The target was an OmpA-like domain-containing protein from an unclassified Acinetobacter, possibly just one domain of it: MIPVNFRLNTQFSLNQAEQQIIDAVLKNRIIEFESGSAILAASGVQILDEMAVVLKRVRGKKVKILGHTDSSGDADKNIILSQQRADAVKTYLIHKNIPAESLSTEGLGSNKPVADNTTSEGRKKNRRIEFEVL

The starting binder was this nanobody: QVQLQESGGGLVQAGGSLRLSCAASGIEGIVLAMAWYRQTPGKQRERIAIIFSLGNTQYVDSVKGRFTISRDDAKNTMYLQMNSLIPEDTAVYYCNLAQQRGGEMEKFWGRGTQVTVSS

Predicted complex (target, then binder):
């Protein structure tokens, strides 16, 4: 009989492999938007074209698109902006033939920082889109 | 100019239900989100539920599973269905709307409606 912890680790490992492939598309790049908006910049579009190719390989899995801001400005406006950005990414990927039902979005504003918001470099890292295999 | 009118507040027994409505008029831009906030005396106003333009929702933990935010776009009206009410839900409830206009996000507030939950 396979232990419960082994079964959970096996499922987590399968999602980790697909997650690593998705993360590799991003590398050290960020999906950029025009300042203060949800309009994708050309460099963001290029990354999403590459992401669409990879997402077709993980068919059968659901993917959550997470929007984040740095801590600058109004926290409630940042929730709205990050949701708009996550939705713009989803809309673009649907246009590239990713099934809408495989994609969900969540705008997290500044609630989940990954770097120091007191530095310009840290804020740039926090202004990001993440993809999470569910 | 955007105007928001809340209704549906009042006195209710613990375990009861209420449905709040927020009618919006004067919208001149693109509605990005509508939200419900609440405030008790001596505390900061807290956003408890938000619905975004594409229909996604978020809730604070204290109301998840009990409260449901929804929207009727044809009527420009947002609702909050509040079930399983407890005395801690006693507050003034405010409607909020965020619109995109001229490259800026503008937020608007209603007057608020009192909800009182008695034991």
């Amino acid at each position: 009989m396979i232990p419960v912890n082994f079964r959970l680790n096996t499922q987590f490992s399968l999602n980790q492999a697909e997650q690593q492939i998705i993360d590799a598309v991003l590398k050290n790049r960020i999906i950029e938007f025009e300042s203060g908006s949800a309009i994708l910049a050309a460099s963001g579009v290029q990354i999403l074209d590459e992401m669409a190719v990879v997402l077709k390989r993980v068919r059968g899995k659901k993917v959550k698109i997470l929007g984040h801001t740095d801590s600058s400005g109004d926290a409630d406006k940042n929730i709205i902006l990050s949701q708009q950005r996550a939705d713009a990414v989803k809309t673009y990927l649907i246009h590239k033939n990713i099934p809408a039902e495989s994609l969900s979005t969540e705008g997290l504003g500044s609630n989940k920082p990954v770097a120091d918001n007191t530095t310009s470099e840290g804020r740039k890292k926090n202004r990001r889109i993440e993809f999470e295999v569910l | 100019q955007v105007q928001l009118q809340e209704s549906g507040g009042g006195l209710v027994q613990a375990g009861g239900s209420l449905r709040l409505s927020c009618a919006a008029s004067g919208i001149e831009g693109i509605v990005l989100a509508m939200a419900w906030y609440r405030q008790t005396p001596g505390k900061q106003r807290e956003r408890i539920a938000i619905i975004f333009s594409l229909g996604n929702t978020q809730y604070v933990d204290s109301v998840k599973g009990r409260f449901t935010i929804s929207r009727d776009d044809a009527k420009n009206t947002m609702y909050l269905q509040m079930n399983s009410l407890i005395p801690e839900d006693t507050a003034v409830y405010y409607c909020n709307l965020a619109q995109q206009r001229g490259g800026e996000m503008e937020k608007f507030w209603g007057r608020g409606t009192q909800v009182t939950v008695s034991s």

Residues are numbered sequentially along each chain, without an antibody scheme. All structures and outcomes here were computed, not measured in an experiment.

The site was mostly a helical face of the target, running from D76 to D87, with a neighbouring strand at T105 to G107. The binder's L32 and A33 in CDR1 and F52 in CDR2 gathered around the target's I80. Also in CDR2, L54 lay against the target's D87, while N56 and Q58 hydrogen-bonded to the strand. Framework residues Y37 and R47 held the target's D76. From CDR3, M105 lay across the target's K77 and I80, and K107 formed salt bridges with its D74 and D76.

The first variant carried F52H, and its predicted binding was far weaker than that of the starting design. The phenylalanine had covered the target's I79, I80 and Q83, whereas the histidine variant could not be placed reliably. Histidine is smaller and more polar, probably a poor match for those isoleucines.

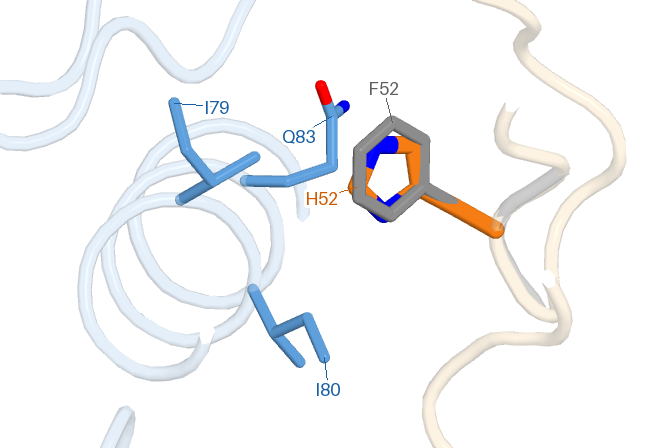
F52H overlaid on the earlier pose beside target I79, I80 and Q83, with the old side chain gray, the new one orange and the target's residues blue. These views use one predicted model apiece and draw its polar contacts as dashes; only those that persist from model to model count as bonds in the text.

With L32V, the binder likely ranked alongside the running best, still the starting design. Leucine had touched the target's I80 and Q84, and the shorter valine reached only I80. Elsewhere, the binder's Q100 gained a hydrogen bond to Q84 and its K107 lost contact with the target's K77. The gains and losses may have cancelled.

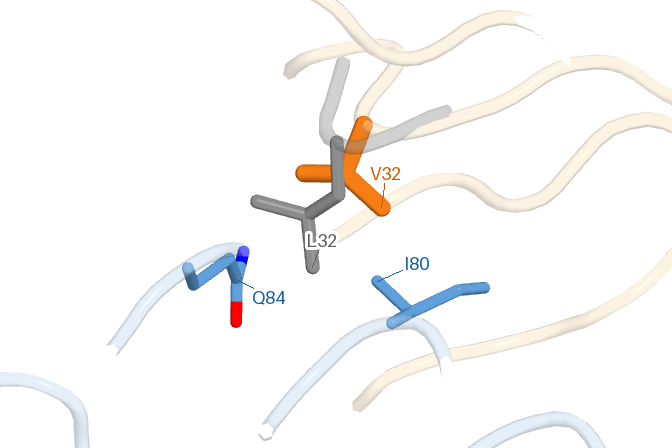
L32V with target I80 and Q84.

The binder was next altered by L32F, which greatly loosened its predicted grip. No dependable pose emerged. The space leucine had occupied against the target's I80 and Q84 may have been too tight for a rigid ring.

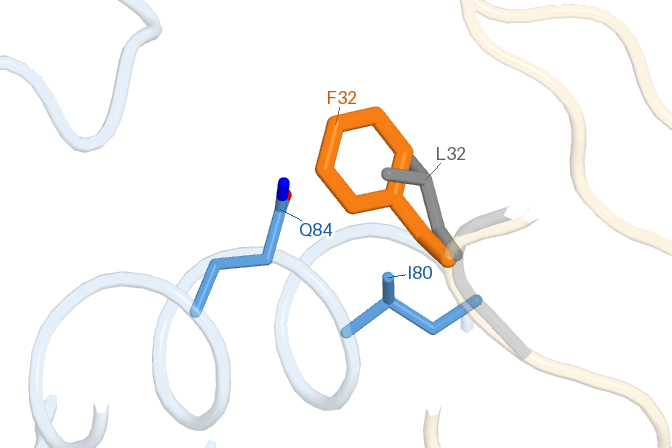
L32F overlaid on the earlier pose, with target I80 and Q84.

L54Y was predicted to impair binding. Leucine had rested against the target's D87, and the tyrosine variant's placement was uncertain. A bulky aromatic may be hard to fit beside that aspartate.

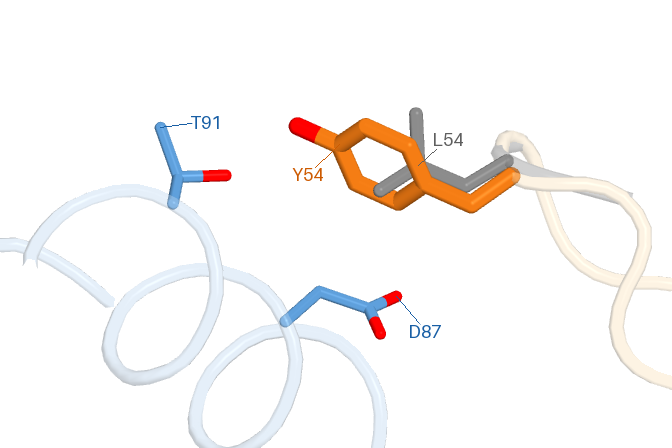
L54Y near target D87 and T91.

For L54I, the prediction was an impairment. Again there was no trustworthy pose to compare with leucine's contact on the target's D87. Isoleucine is the same size as leucine but branches closer to the backbone, which suggests that shape mattered here.

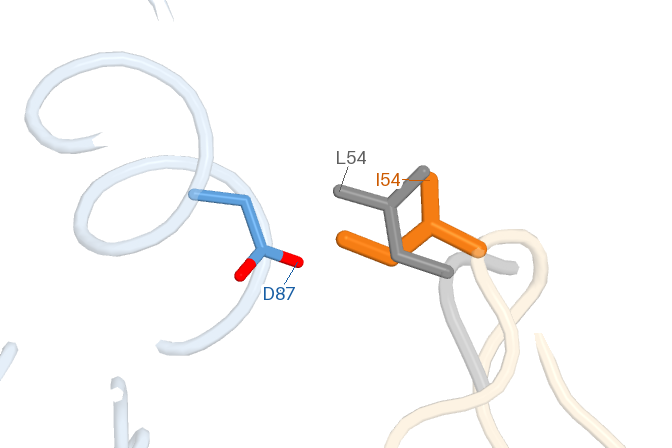
L54I beside target D87.

Predicted affinity for the L54Q variant went up, and it became the running best. Glutamine lay against the target's D87 just as leucine had, so the contacts alone did not explain the gain. A flexible side chain with no early branch may settle more easily beside the aspartate.

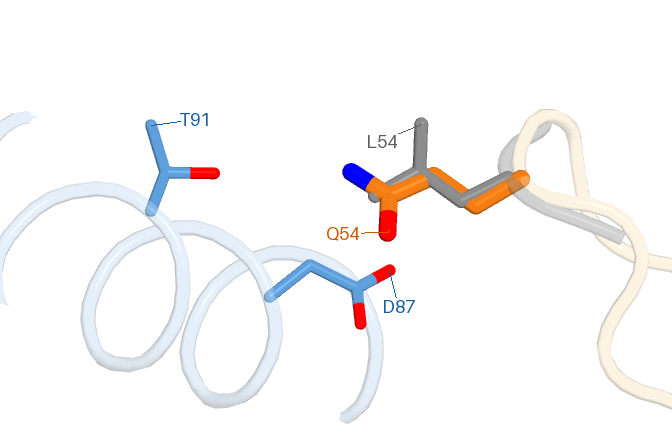
L54Q near target D87 and T91.

The next variant combined N56L and M105N, and its modelled binding was far weaker than that of the running best. Its position on the target was unresolved. Leucine could not supply the hydrogen bond from the binder's N56 to the target's T105, and asparagine was a short, polar substitute for the methionine that had covered the target's K77 and I80. Either edit, or both, could have been responsible.

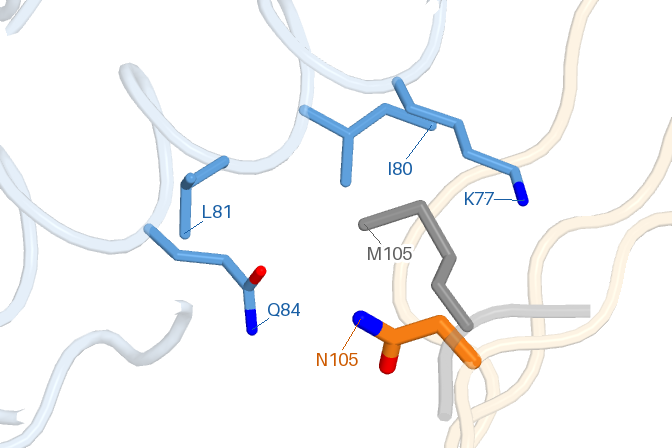
M105N overlaid on the earlier pose, with target K77, I80, L81 and Q84.

With F52Q, the binder likely ranked far below the running best. As with histidine, no reliable pose was found. Glutamine probably could not replace the broad nonpolar face that phenylalanine presented to the target's I79, I80 and Q83.

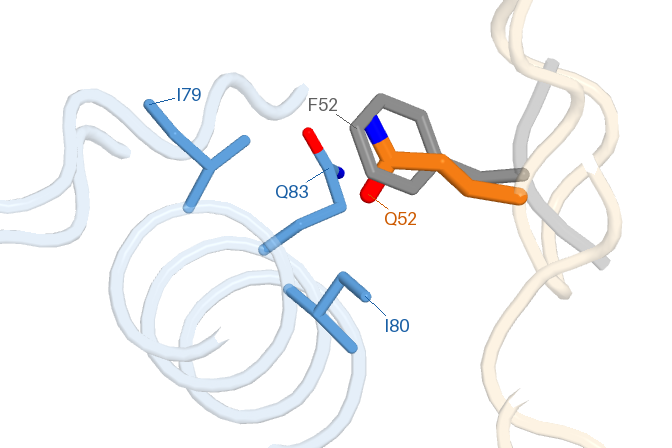
F52Q with target I79, I80 and Q83.

L32S tightened the binder's predicted grip and joined L54Q in the running best. Serine gave up leucine's packing against the target's I80 and Q84 and hydrogen-bonded to Q84 instead. With valine neutral and phenylalanine damaging, this position seemed to have limited room and to reward a small polar partner for the glutamine.

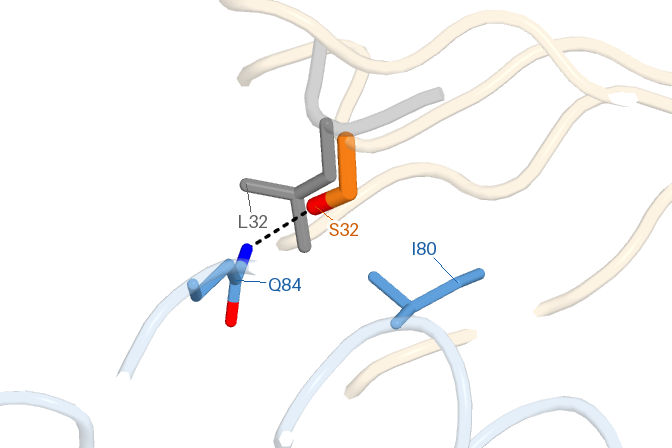
L32S with target I80 and Q84.

Together, N56T and M105I made no real difference to predicted binding, and neither was kept. Threonine lost the hydrogen bond to the target's T105 and leaned on its Q83 instead. Isoleucine preserved methionine's packing on the target's K77 and I80, along with the backbone hydrogen bond to K77. The bond to the target's T105 therefore looked dispensable, at least in this pairing.

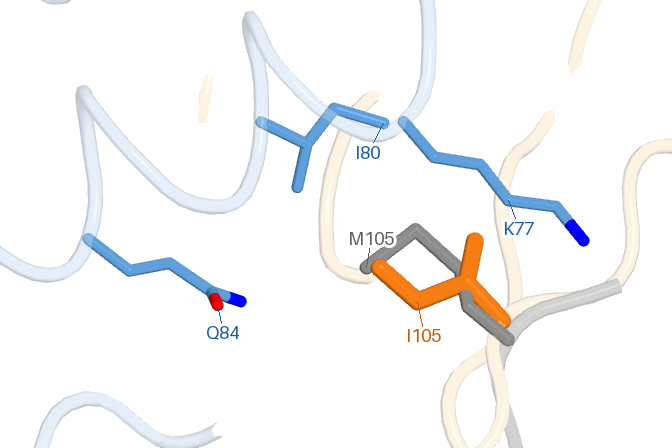
M105I with target K77, I80 and Q84.

For Q54R with N56H, the prediction was a large impairment. Arginine stayed against the target's D87 and added a hydrogen bond to its T91. Histidine kept the bond to the target's T105 and also touched Q83. The contacts did not explain the drop, and neither edit could be blamed alone. A richer set of contacts was no guarantee of a better design.

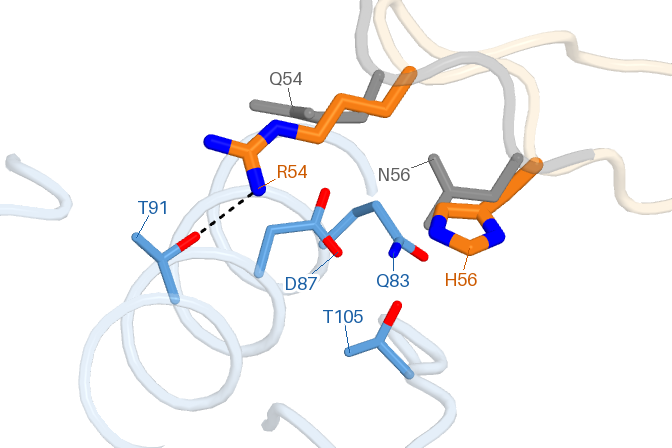
N56H and Q54R with target Q83, D87, T91 and T105.

Predicted affinity for the F52P variant fell steeply, and it had no convincing pose. Proline lacks the reach to cover the target's I79, I80 and Q83, and it may also have distorted CDR2. Like histidine and glutamine, it took away a large hydrophobic ring, the likeliest common cause of these losses.

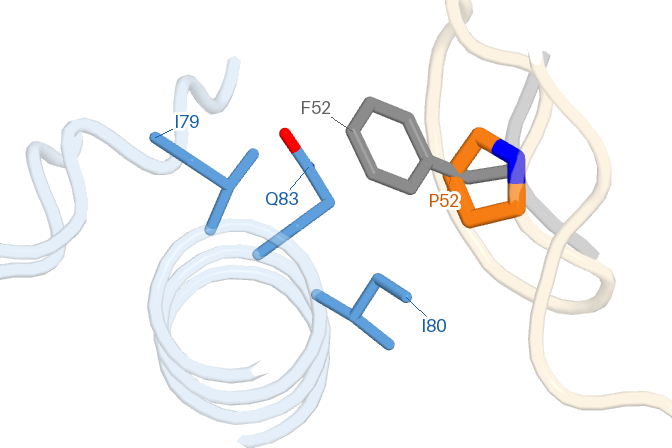
F52P with target I79, I80 and Q83.

M105I was then tried alone, and its computed binding was on par with that of the running best. Isoleucine again reproduced methionine's packing on the target's K77 and I80 and the backbone hydrogen bond to K77. Either nonpolar side chain seemed adequate, and methionine stayed.

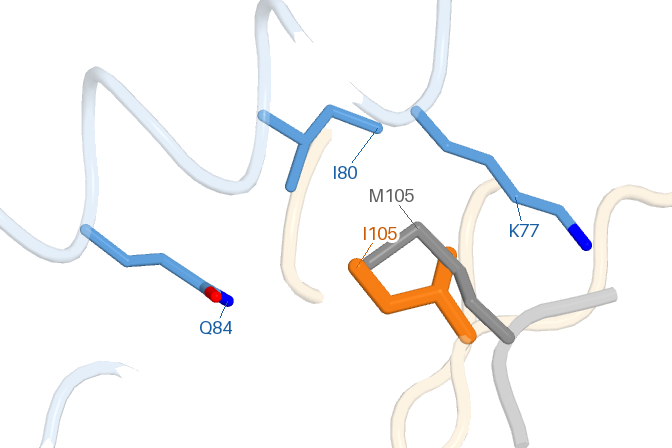
M105I beside target K77, I80 and Q84.

With K107Y, the binder likely ranked level with the running best, so lysine remained. The salt bridges to the target's D74 and D76 disappeared, while tyrosine lay against its K77 and I80 and hydrogen-bonded to the K77 backbone. The binder's R47 gained packing on D76 and a hydrogen bond to its backbone, and the binder's I50 came against I80. These new contacts apparently made up for the lost charge pairing.

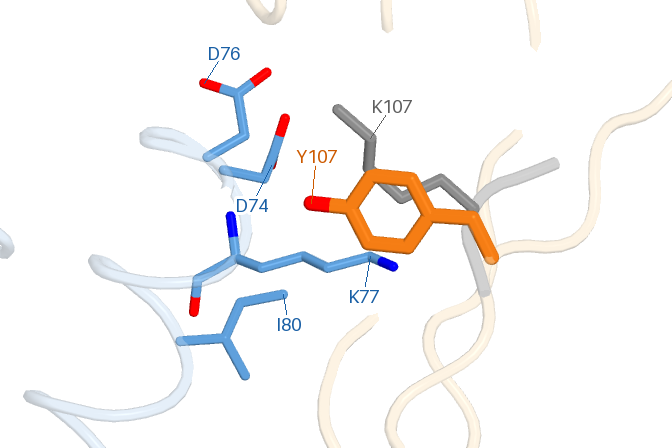
K107Y with target D74, D76, K77 and I80.

Q54M together with K107F was predicted to improve binding, and both edits entered the running best. Methionine, flexible and unbranched, kept glutamine's contact with the target's D87. Phenylalanine traded the salt bridges for packing on the target's D76, K77 and I80, and the binder's I50 again met I80. Fuller nonpolar cover around I80 is a plausible explanation, but neither edit was tested alone, so the credit belongs to the pair.

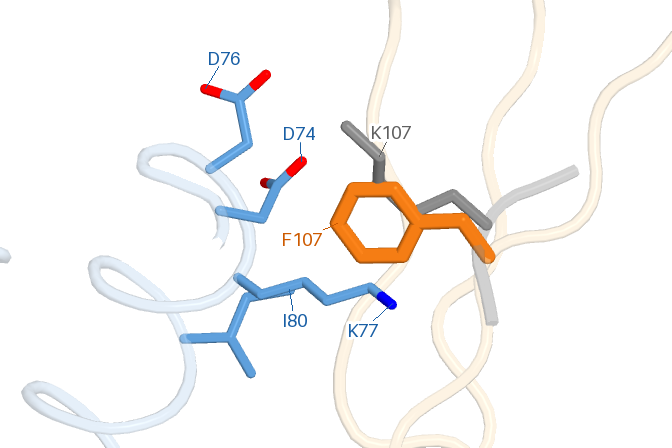
K107F with target D74, D76, K77 and I80.

G103Y was a wash for predicted binding and was not kept. This CDR3 glycine had only grazed the target's G36, and tyrosine rested against the target's S37. The added contact lay at the rim of the site, where it may have been too exposed to help.

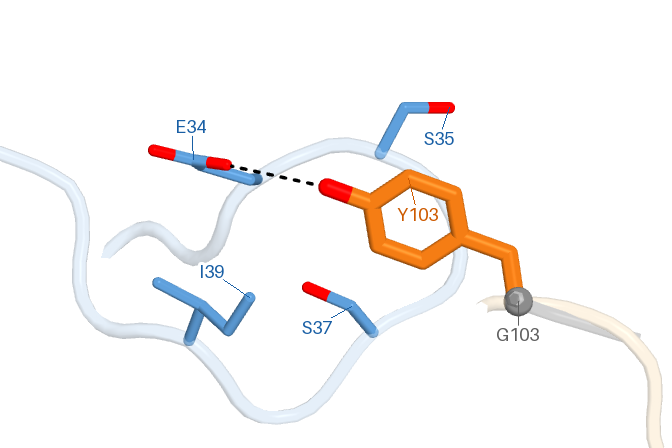
G103Y near target E34, S35, S37 and I39.

The best design overall differed from the start by L32S, L54M and K107F. It had a confidently modelled interface and was predicted to bind far better than the starting nanobody: QVQLQESGGGLVQAGGSLRLSCAASGIEGIVSAMAWYRQTPGKQRERIAIIFSMGNTQYVDSVKGRFTISRDDAKNTMYLQMNSLIPEDTAVYYCNLAQQRGGEMEFFWGRGTQVTVSS

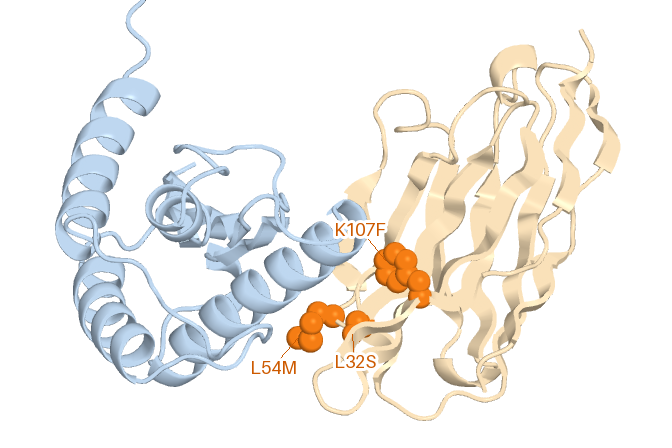
The final complex, with the target pale blue, the binder pale orange and the side chains that differ from the start shown as orange spheres.

On this target, the predictions favor a nonpolar cluster around I80, supplied by the binder's A33, I50, F52, M105 and F107. Phenylalanine at 52 looks the least negotiable of those tested. Position 105 accepts methionine or isoleucine, and 107 can exchange its salt bridges for an aromatic ring, with a predicted gain seen only for phenylalanine alongside M54.

Around that cluster, the predictions favor a small hydrogen-bonding serine at binder position 32, facing the target's Q84, and a flexible, uncharged glutamine or methionine at 54, against the target's D87. The binder's Y37 and R47 on the target's D76, and its Q58 on the backbone of the target's G107, persisted in the final design but were never varied.

The edits to avoid are polar residues or proline at binder position 52, a large ring at 32, and tyrosine or isoleucine at 54. The pairs N56L with M105N and Q54R with N56H were also strongly disfavored, and extra bulk at 103 brought no predicted benefit.